Student: The target is nucleoside 2-deoxyribosyltransferase from Microbacterium, and the site is a mostly helical patch with some loop and strand residues. The binder is a nanobody.

Target sequence: MLIYIAGPMTGLPEFNYPAFRSAAAELSERGFEVEDPSTNENPTPGDYHGWLRAGLAQLIRCDAVALLDGWEASGGARLEVNVAATLGLRVAPLDAWLAQARQEITA

Starting nanobody: EVQLVESGGGLVQPGRSLTLSCAASGFTVSNAYMGWYRQAPGKQRELVAAIVRGLIKYADSVKGRFTISRDNAKNSIYLQMNSLRPEDTALYYCAADTDYYGPDMYWGQGTQVTVSS

Predicted structure:
């Protein structure tokens, strides 16, 4: 299962990359494959649409979305959630994905 | 022109209920990210509940007490607030992201909810 990580970047310390890296590590540790948009080469600074195109290109190849805290305040994340839900991808908070994997191991 | 008009705020005792309404014009609510946000004096504005397509998100502090809903025929969203607590006292805003290409959203003017004995 290939999971896209969606969450806020712009306006946060270090573009919130530590949160993305941590989420990617935790999901990978539980056997998920991950698309982490924080690893994308950024287009020209201030090129909001370039950022969106890169993230959407990753998202449409994924099976699911894991949401970081604060995604609701991010225009890019709000768009990605709308697209994912429209495409029928499974969208859930990060901790729901981590809890699901734990339950599958113990079942 | 995008407009969001909140209503339904007021003064209530703890434990009581209120329903907030947000009437939208200039866009279709079913196509947008819609949310209820609140801001208490001296605090930052925070998410209360959001709805986008079939997905709903609540802040942890309101889970199980508040319910967001959307009525596409009336082009409106609602917030049913049950078991109100003094800490729910805030100015409540309806917000919409209709164009998805910027960080900004459209905001209503807000409706005050005051929960006090």
């Amino acid at each position: 299962m290939l999971i896209y990580i969606a969450g806020p970047m712009t306006g946060l310390p270090e573009f919130n990359y530590p949160a993305f890296r941590s989420a990617a590590a935790e999901l990978s540790e539980r056997g998920f494959e991950v698309e982490d948009p924080s690893t994308n080469e950024n287009p020209t600074p201030g090129d909001y649409h370039g950022w969106l195109r890169a993230g959407l290109a990753q998202l449409i190849r994924c099976d699911a979305v894991a949401l970081l805290d604060g995604w609701e305040a991010s225009g890019g994340a709000r768009l990605e959630v709308n697209v994912a839900a429209t495409l029928g991808l499974r969208v859930a908070p990060l901790d729901a994905w981590l809890a699901q994997a734990r339950q599958e191991i113990t079942a | 022109e995008v407009q969001l008009v909140e209503s339904g705020g007021g003064l209530v005792q703890p434990g009581r209920s209120l329903t907030l309404s947000c009437a939208a014009s200039g866009f279709t609510v079913s196509n947008a990210y819609m949310g209820w946000y609140r801001q208490a004096p001296g605090k930052q504005r925070e998410l209360v509940a959001a709805i986008v397509r079939g997905l709903i998100k609540y802040a942890d502090s309101v889970k199980g007490r508040f319910t967001i809903s959307r009525d596409n025929a009336k082009n409106s969203i609602y917030l049913q607030m049950n078991s109100l607590r003094p800490e729910d006292t805030a100015l409540y805003y309806c917000a919409a992201d209709t164009d998805y290409y910027g960080p900004d959203m459209y905001w209503g003017q807000g409706t005050q909810v005051t929960v006090s004995s």

How should I read the comparisons?

Tutor: Every structure and outcome here is computed, and none has been checked by experiment. Each design mutates the current lead, initially the starting nanobody, and is compared with it. Numbering runs sequentially along each chain, without an antibody scheme.

Student: What happens with asparagine in place of Tyr33, in CDR1?

Tutor: The starting nanobody has no reliable placement on the target, so the tyrosine's partners are unknown. Predicted affinity falls. This design cannot be placed either, so contacts offer no explanation.

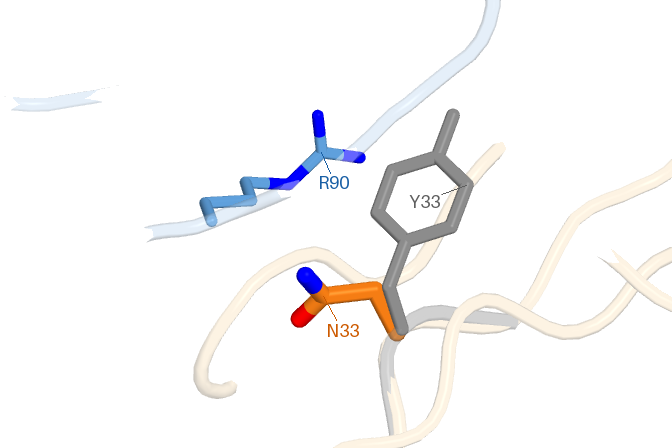
Asparagine in place of Tyr33 near target Arg90, with the old side chain gray, the new one orange and the target blue. Only one of the repeated predictions is pictured each time, with dashes for its possible hydrogen bonds; the text follows the consensus of the predictions, so the two can differ.

Student: And glutamate in place of Met105, in CDR3?

Tutor: The methionine's partners are likewise unknown. The design comes out behind in the prediction, and with its position still uncertain, the cause is unclear.

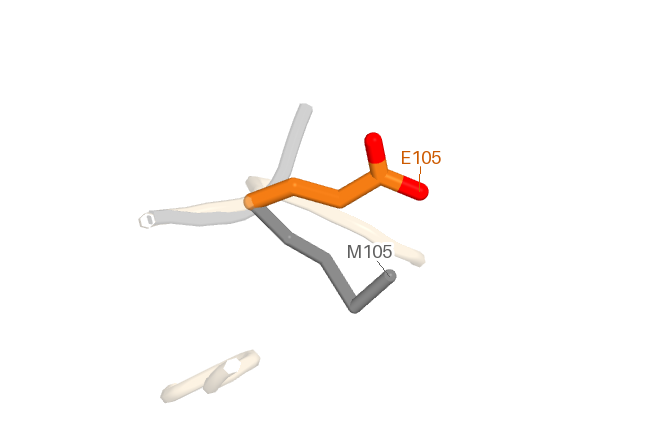
Glutamate in place of Met105, with no target residue close enough to draw.

Student: What about glutamate in place of Tyr101, also in CDR3?

Tutor: Again, the old residue has no dependable contacts. Predicted binding is improved, and this becomes the current lead. The nanobody now has a defined position, though Glu101 only grazes target Tyr48, which hardly explains the gain.

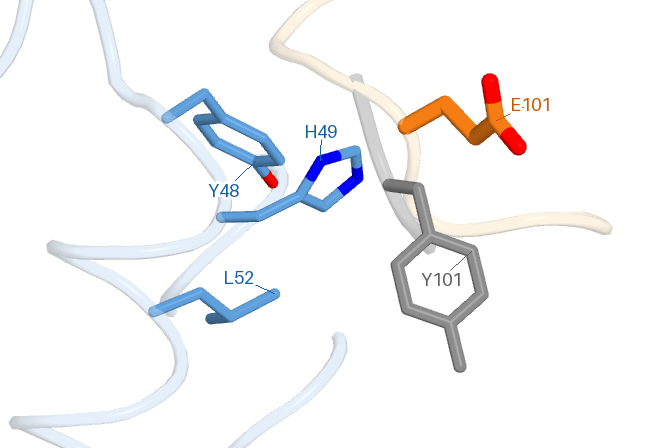
Glutamate in place of Tyr101, beside target Tyr48, His49 and Leu52.

Student: Suppose glutamine goes in place of both Gly102 and Asp104.

Tutor: In CDR3, the Gly102 backbone hydrogen-bonds to target Arg78, which Asp104 just brushes. Computed binding goes down sharply, and the placement becomes unreliable. The loop may need glycine's flexibility or the aspartate's charge, but the two effects cannot be separated.

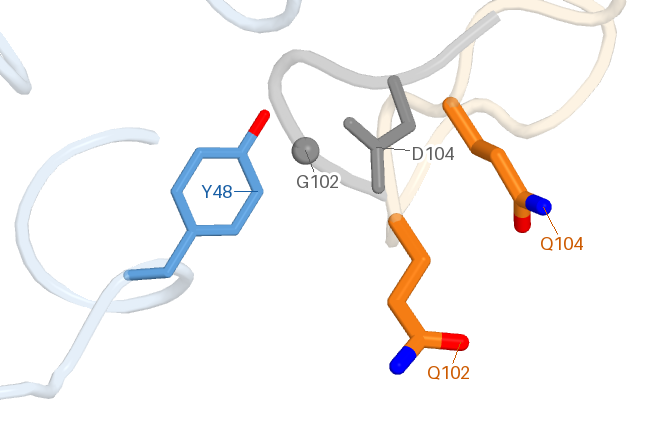
Glutamines in place of Gly102 and Asp104, overlaid on the earlier pose near target Tyr48.

Student: What does alanine in place of Asp97 do?

Tutor: This CDR3 aspartate lies against target Arg78 and forms a salt bridge with it. The design is expected to be a much weaker binder and has no trustworthy pose. The charge pair probably anchors the loop.

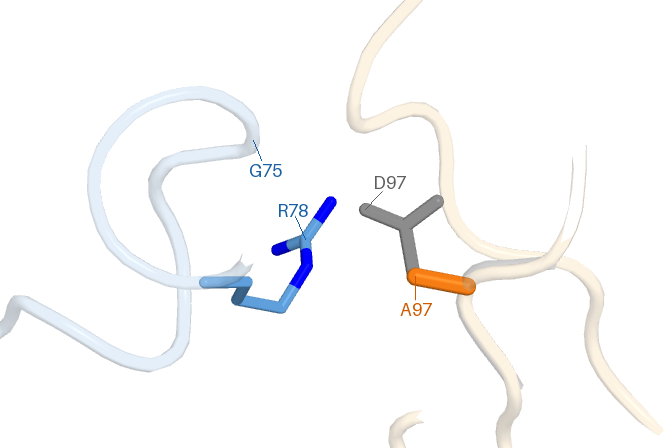
Alanine in place of Asp97, overlaid on the earlier pose near target Gly75 and Arg78.

Student: How about phenylalanine in place of Tyr33?

Tutor: In the current lead, the tyrosine rests against target Trp71 and Arg78. Predicted affinity rises, and the mutation is kept. Phe33 holds both contacts and adds target Glu72. Given the asparagine result, the ring seems useful, while the hydroxyl may fit poorly here.

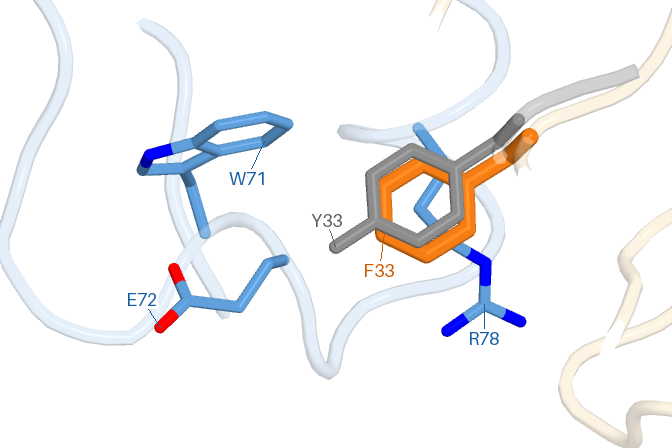
Phenylalanine in place of Tyr33, with target Trp71, Glu72 and Arg78.

Student: And leucine in place of Arg53, in CDR2?

Tutor: The arginine hydrogen-bonds to target Asn82 and Thr86 and lies along Asn82 and Ala85. Predicted binding is greatly reduced, and no dependable pose remains. Leucine may give up those bonds without fitting well enough to compensate.

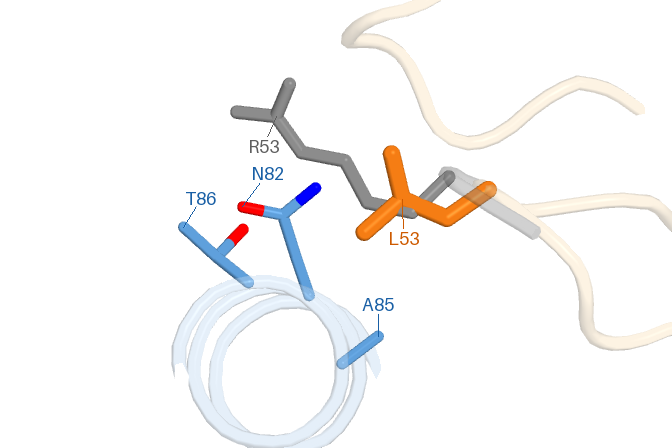
Leucine in place of Arg53, with target Asn82, Ala85 and Thr86.

Student: What comes of aspartate in place of Glu101?

Tutor: The glutamate lightly contacts target Tyr48 and His49. Predicted binding is essentially unchanged, so Glu101 stays. Aspartate hydrogen-bonds to His49, but the backbone of binder Asn31 loses its bond to target Asn82, perhaps an even trade.

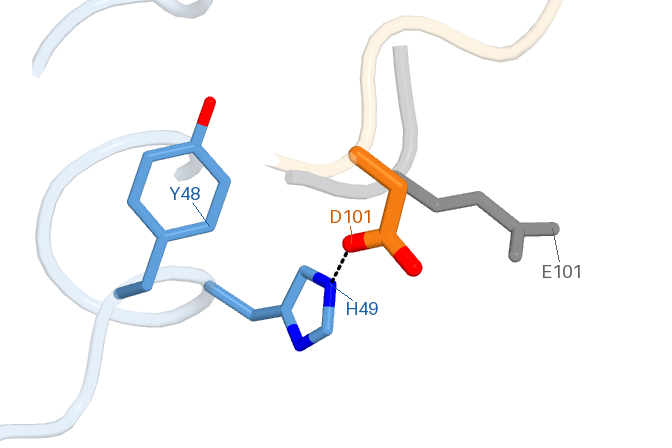
Aspartate in place of Glu101, with target Tyr48 and His49.

Student: What about isoleucine in place of Arg53, with aspartate in place of Pro103?

Tutor: Arg53 has its bonds to target Asn82 and Thr86, and in CDR3 the Pro103 backbone bonds to target Arg78. The pair comes out far ahead in the prediction and becomes the current lead. Ile53 sits against Asn82 and Ala85 without hydrogen bonds. Asp103 keeps the backbone bond and adds one to the backbone of target Gly75. That bond may steady the loop, and isoleucine may fit the helix better than leucine, but neither mutation can be credited alone.

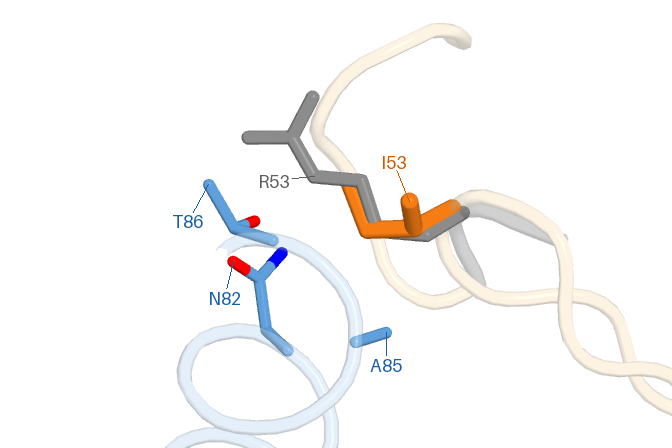
Isoleucine in place of Arg53, with target Asn82, Ala85 and Thr86.

Student: And threonine in place of Gly54, plus valine in place of Leu55?

Tutor: In CDR2, Gly54 has no consistent partner, while Leu55 touches target Ala85 and Val91. Computed binding goes up, and both mutations carry forward. Thr54 skims Ala85, Val55 meets target Val81 and Val91, and binder Val52 now reaches Val81 too. Together they may seat the loop more snugly on this nonpolar patch.

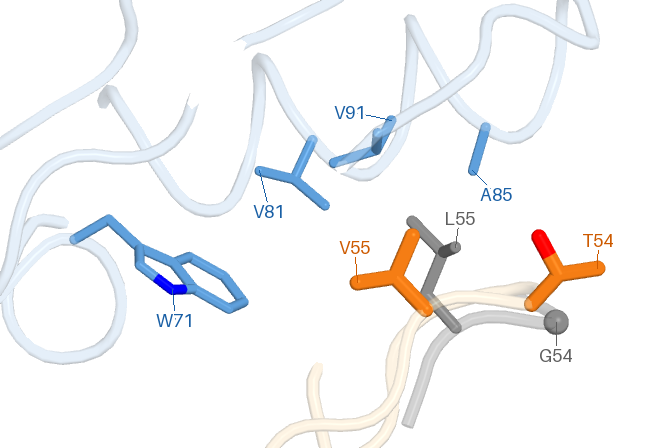
Threonine and valine in place of Gly54 and Leu55, with target Trp71, Val81, Ala85 and Val91.

Student: How does tyrosine in place of Ile53 fare?

Tutor: The isoleucine contacts target Asn82 and Ala85. Predicted affinity falls. Tyrosine shifts to Ala85 and Thr86, and binder Tyr100 also loses its packing against Asn82. The ring may be too bulky to preserve that arrangement.

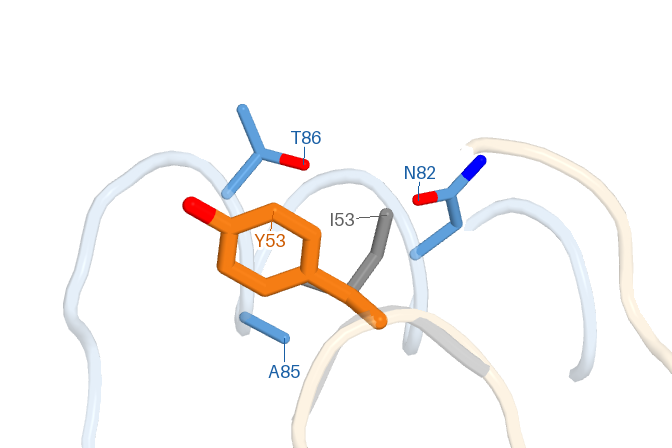
Tyrosine in place of Ile53, with target Asn82, Ala85 and Thr86.

Student: And asparagine in place of Val52?

Tutor: This CDR2 valine nestles among target Trp71, Val81 and Asn82. The design is expected to be a weaker binder. Asparagine hydrogen-bonds to Asn82 and the target's Arg78 backbone, but loses Trp71. The new bonds probably fail to repay the cost of stripping water from an amide.

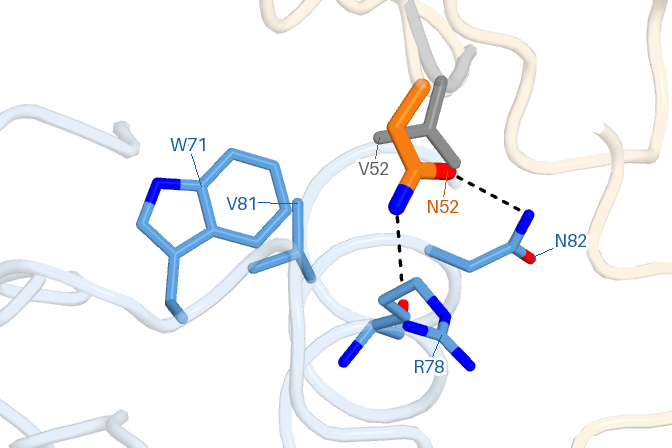
Asparagine in place of Val52, with target Trp71, Arg78, Val81 and Asn82.

Student: What about glutamate in place of Asp104?

Tutor: The aspartate makes only glancing contact with target Arg78. Computed binding holds about level, and Asp104 stays. Glutamate's contact is just as faint, so the extra length apparently adds little.

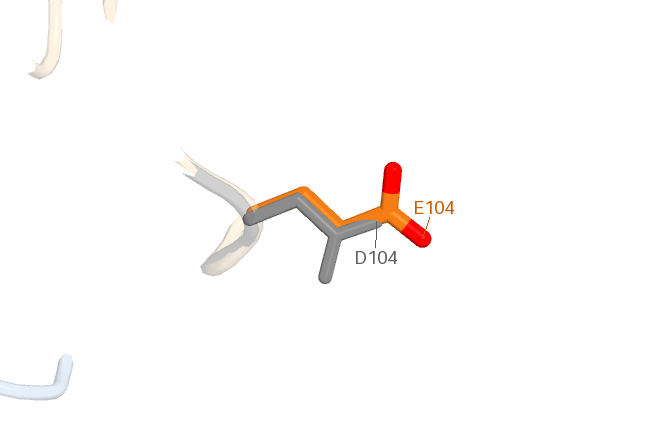
Glutamate in place of Asp104, with no target residue close enough to draw.

Student: Suppose arginine goes in place of Asp97.

Tutor: Asp97 still forms its salt bridge with target Arg78. Predicted affinity falls steeply, and the nanobody's position becomes uncertain. Two facing positive charges likely turn attraction into repulsion.

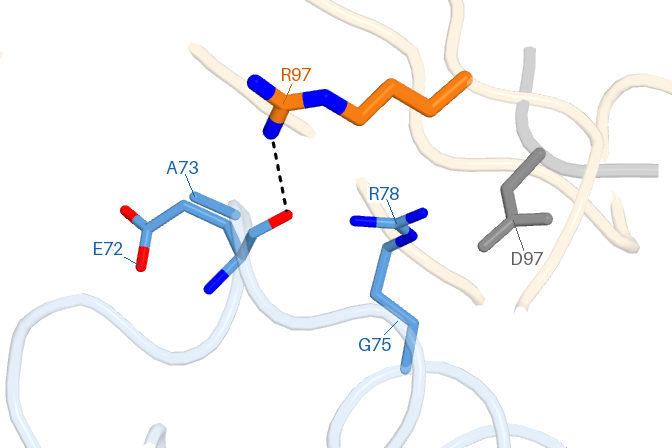
Arginine in place of Asp97, with target Glu72, Ala73, Gly75 and Arg78.

Student: What happens with leucine in place of Tyr100?

Tutor: This CDR3 tyrosine presses against target Arg78, Leu79 and Asn82 and hydrogen-bonds to Asn82, while its backbone bonds to target Tyr48. The design comes out far behind in the prediction. Leucine retains only Leu79. Binder Val52 loses target Val81, and binder Glu101 and Gly102 lose their bonds to target His49 and Tyr48, respectively. The tyrosine seems to organize both loops.

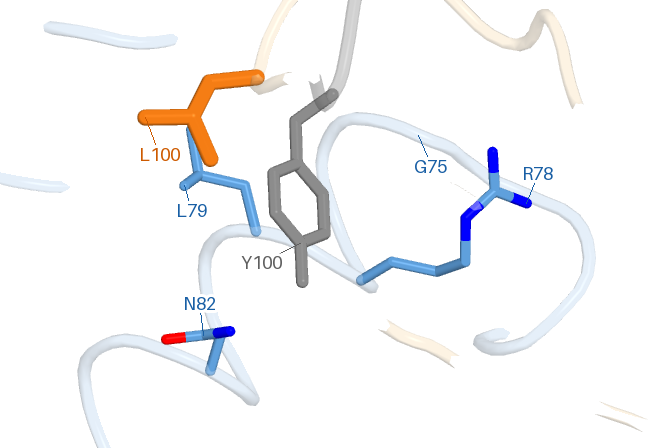
Leucine in place of Tyr100, with target Gly75, Arg78, Leu79 and Asn82.

Student: And lysine in place of Val52?

Tutor: The valine sits against target Trp71, Val81 and Asn82. Predicted binding is severely reduced, with no credible placement left. A long, positive side chain probably suits this snug spot near target Arg78 even less than asparagine does.

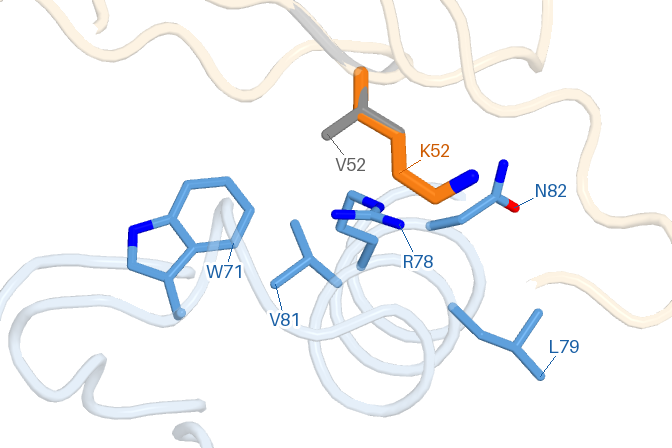
Lysine in place of Val52, overlaid on the earlier pose near target Trp71, Arg78, Val81 and Asn82.

Student: How about glutamine in place of Asp103, with tyrosine in place of Met105?

Tutor: Asp103 bonds to target Gly75 and Arg78, and Met105 leans on Arg78. Computed binding goes down. Gln103 keeps the Gly75 bond and touches target Ser74, but loses the backbone bond to Arg78. Tyr105 still packs against Arg78 and hydrogen-bonds to it and to the target's Glu72 backbone. Losing a negative charge near Arg78 might outweigh these additions, though either mutation could be responsible.

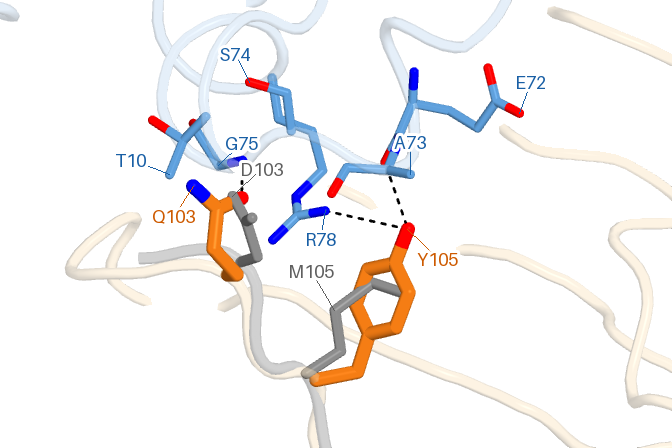
Glutamine and tyrosine in place of Asp103 and Met105, with target Glu72, Ser74, Gly75 and Arg78.

Student: What of isoleucine in place of Tyr100, with serine in place of Glu101?

Tutor: Tyr100 engages target Tyr48, Arg78, Leu79 and Asn82, and Glu101 bonds to target His49. This is expected to be a far weaker binder. Neither new residue keeps a lasting contact, and binder Gly102 and Asp103 lose backbone bonds to Tyr48 and Arg78, respectively. The leucine design suggests that losing tyrosine could suffice, but serine may contribute.

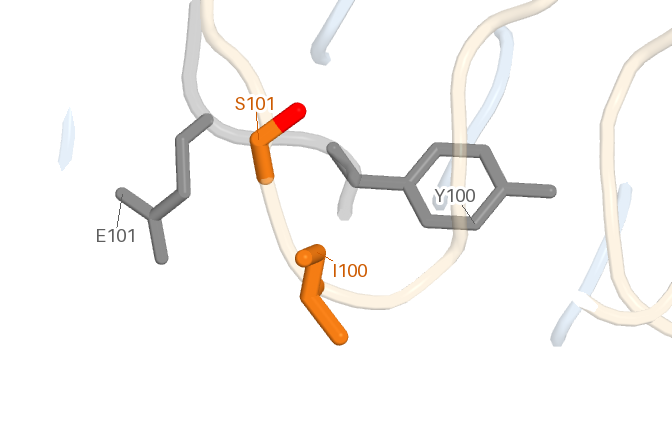
Isoleucine and serine in place of Tyr100 and Glu101, with no target residue close enough to draw.

Student: And serine in place of Asp97?

Tutor: The aspartate pairs with the charge of target Arg78. Predicted affinity falls a long way. Serine still touches and hydrogen-bonds to Arg78, but the salt bridge is gone, as is binder Gly102's bond to target Tyr48. Taken with alanine and arginine, this suggests that the negative charge itself matters.

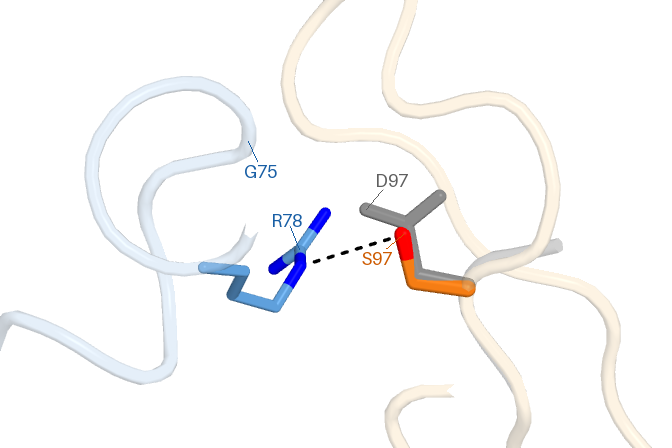
Serine in place of Asp97, with target Gly75 and Arg78.

Student: Which design ranks highest overall?

Tutor: The one carrying Phe33, Ile53, Thr54, Val55, Glu101 and Asp103. It comes out far ahead of the start in the prediction, with a confidently modelled interface.

Its sequence: EVQLVESGGGLVQPGRSLTLSCAASGFTVSNAFMGWYRQAPGKQRELVAAIVITVIKYADSVKGRFTISRDNAKNSIYLQMNSLRPEDTALYYCAADTDYEGDDMYWGQGTQVTVSS

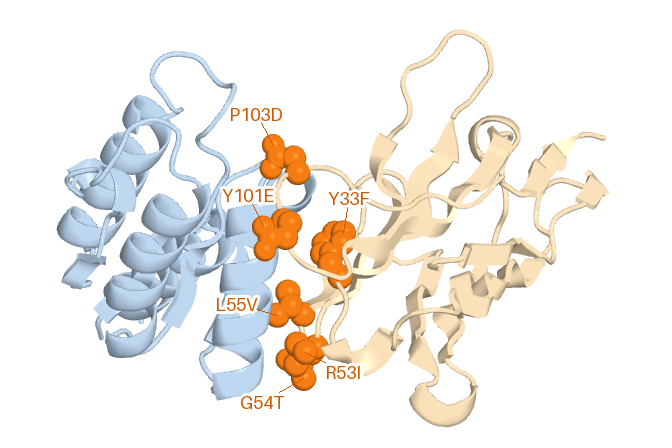
The whole complex, with the target pale blue, the binder pale orange and side chains that differ from the start as orange spheres.

Student: So what does this target want from a binder?

Tutor: The predictions favor surrounding target Arg78, with a salt bridge from binder Asp97, packing from Phe33, Tyr100 and Met105, and backbone bonds from Gly102 and Asp103. They favor tyrosine at binder position 100, which also bonds to target Tyr48 and Asn82, and either acidic residue at 101, near target His49.

In CDR2, they favor the compact, branched Val52, Ile53 and Val55 over target Trp71, Val81, Asn82, Ala85 and Val91. Binder Lys57 forms a salt bridge with target Glu72, which framework Leu47 also touches, though neither position is varied.

They disfavor removing the charge at binder position 97, putting an aliphatic residue at 100, a polar or charged one at 52 or tyrosine at 53, and changing both 102 and 104 to glutamine. Extra hydrogen bonds are no guarantee of better predicted binding when they cost nonpolar packing or a well-placed charge.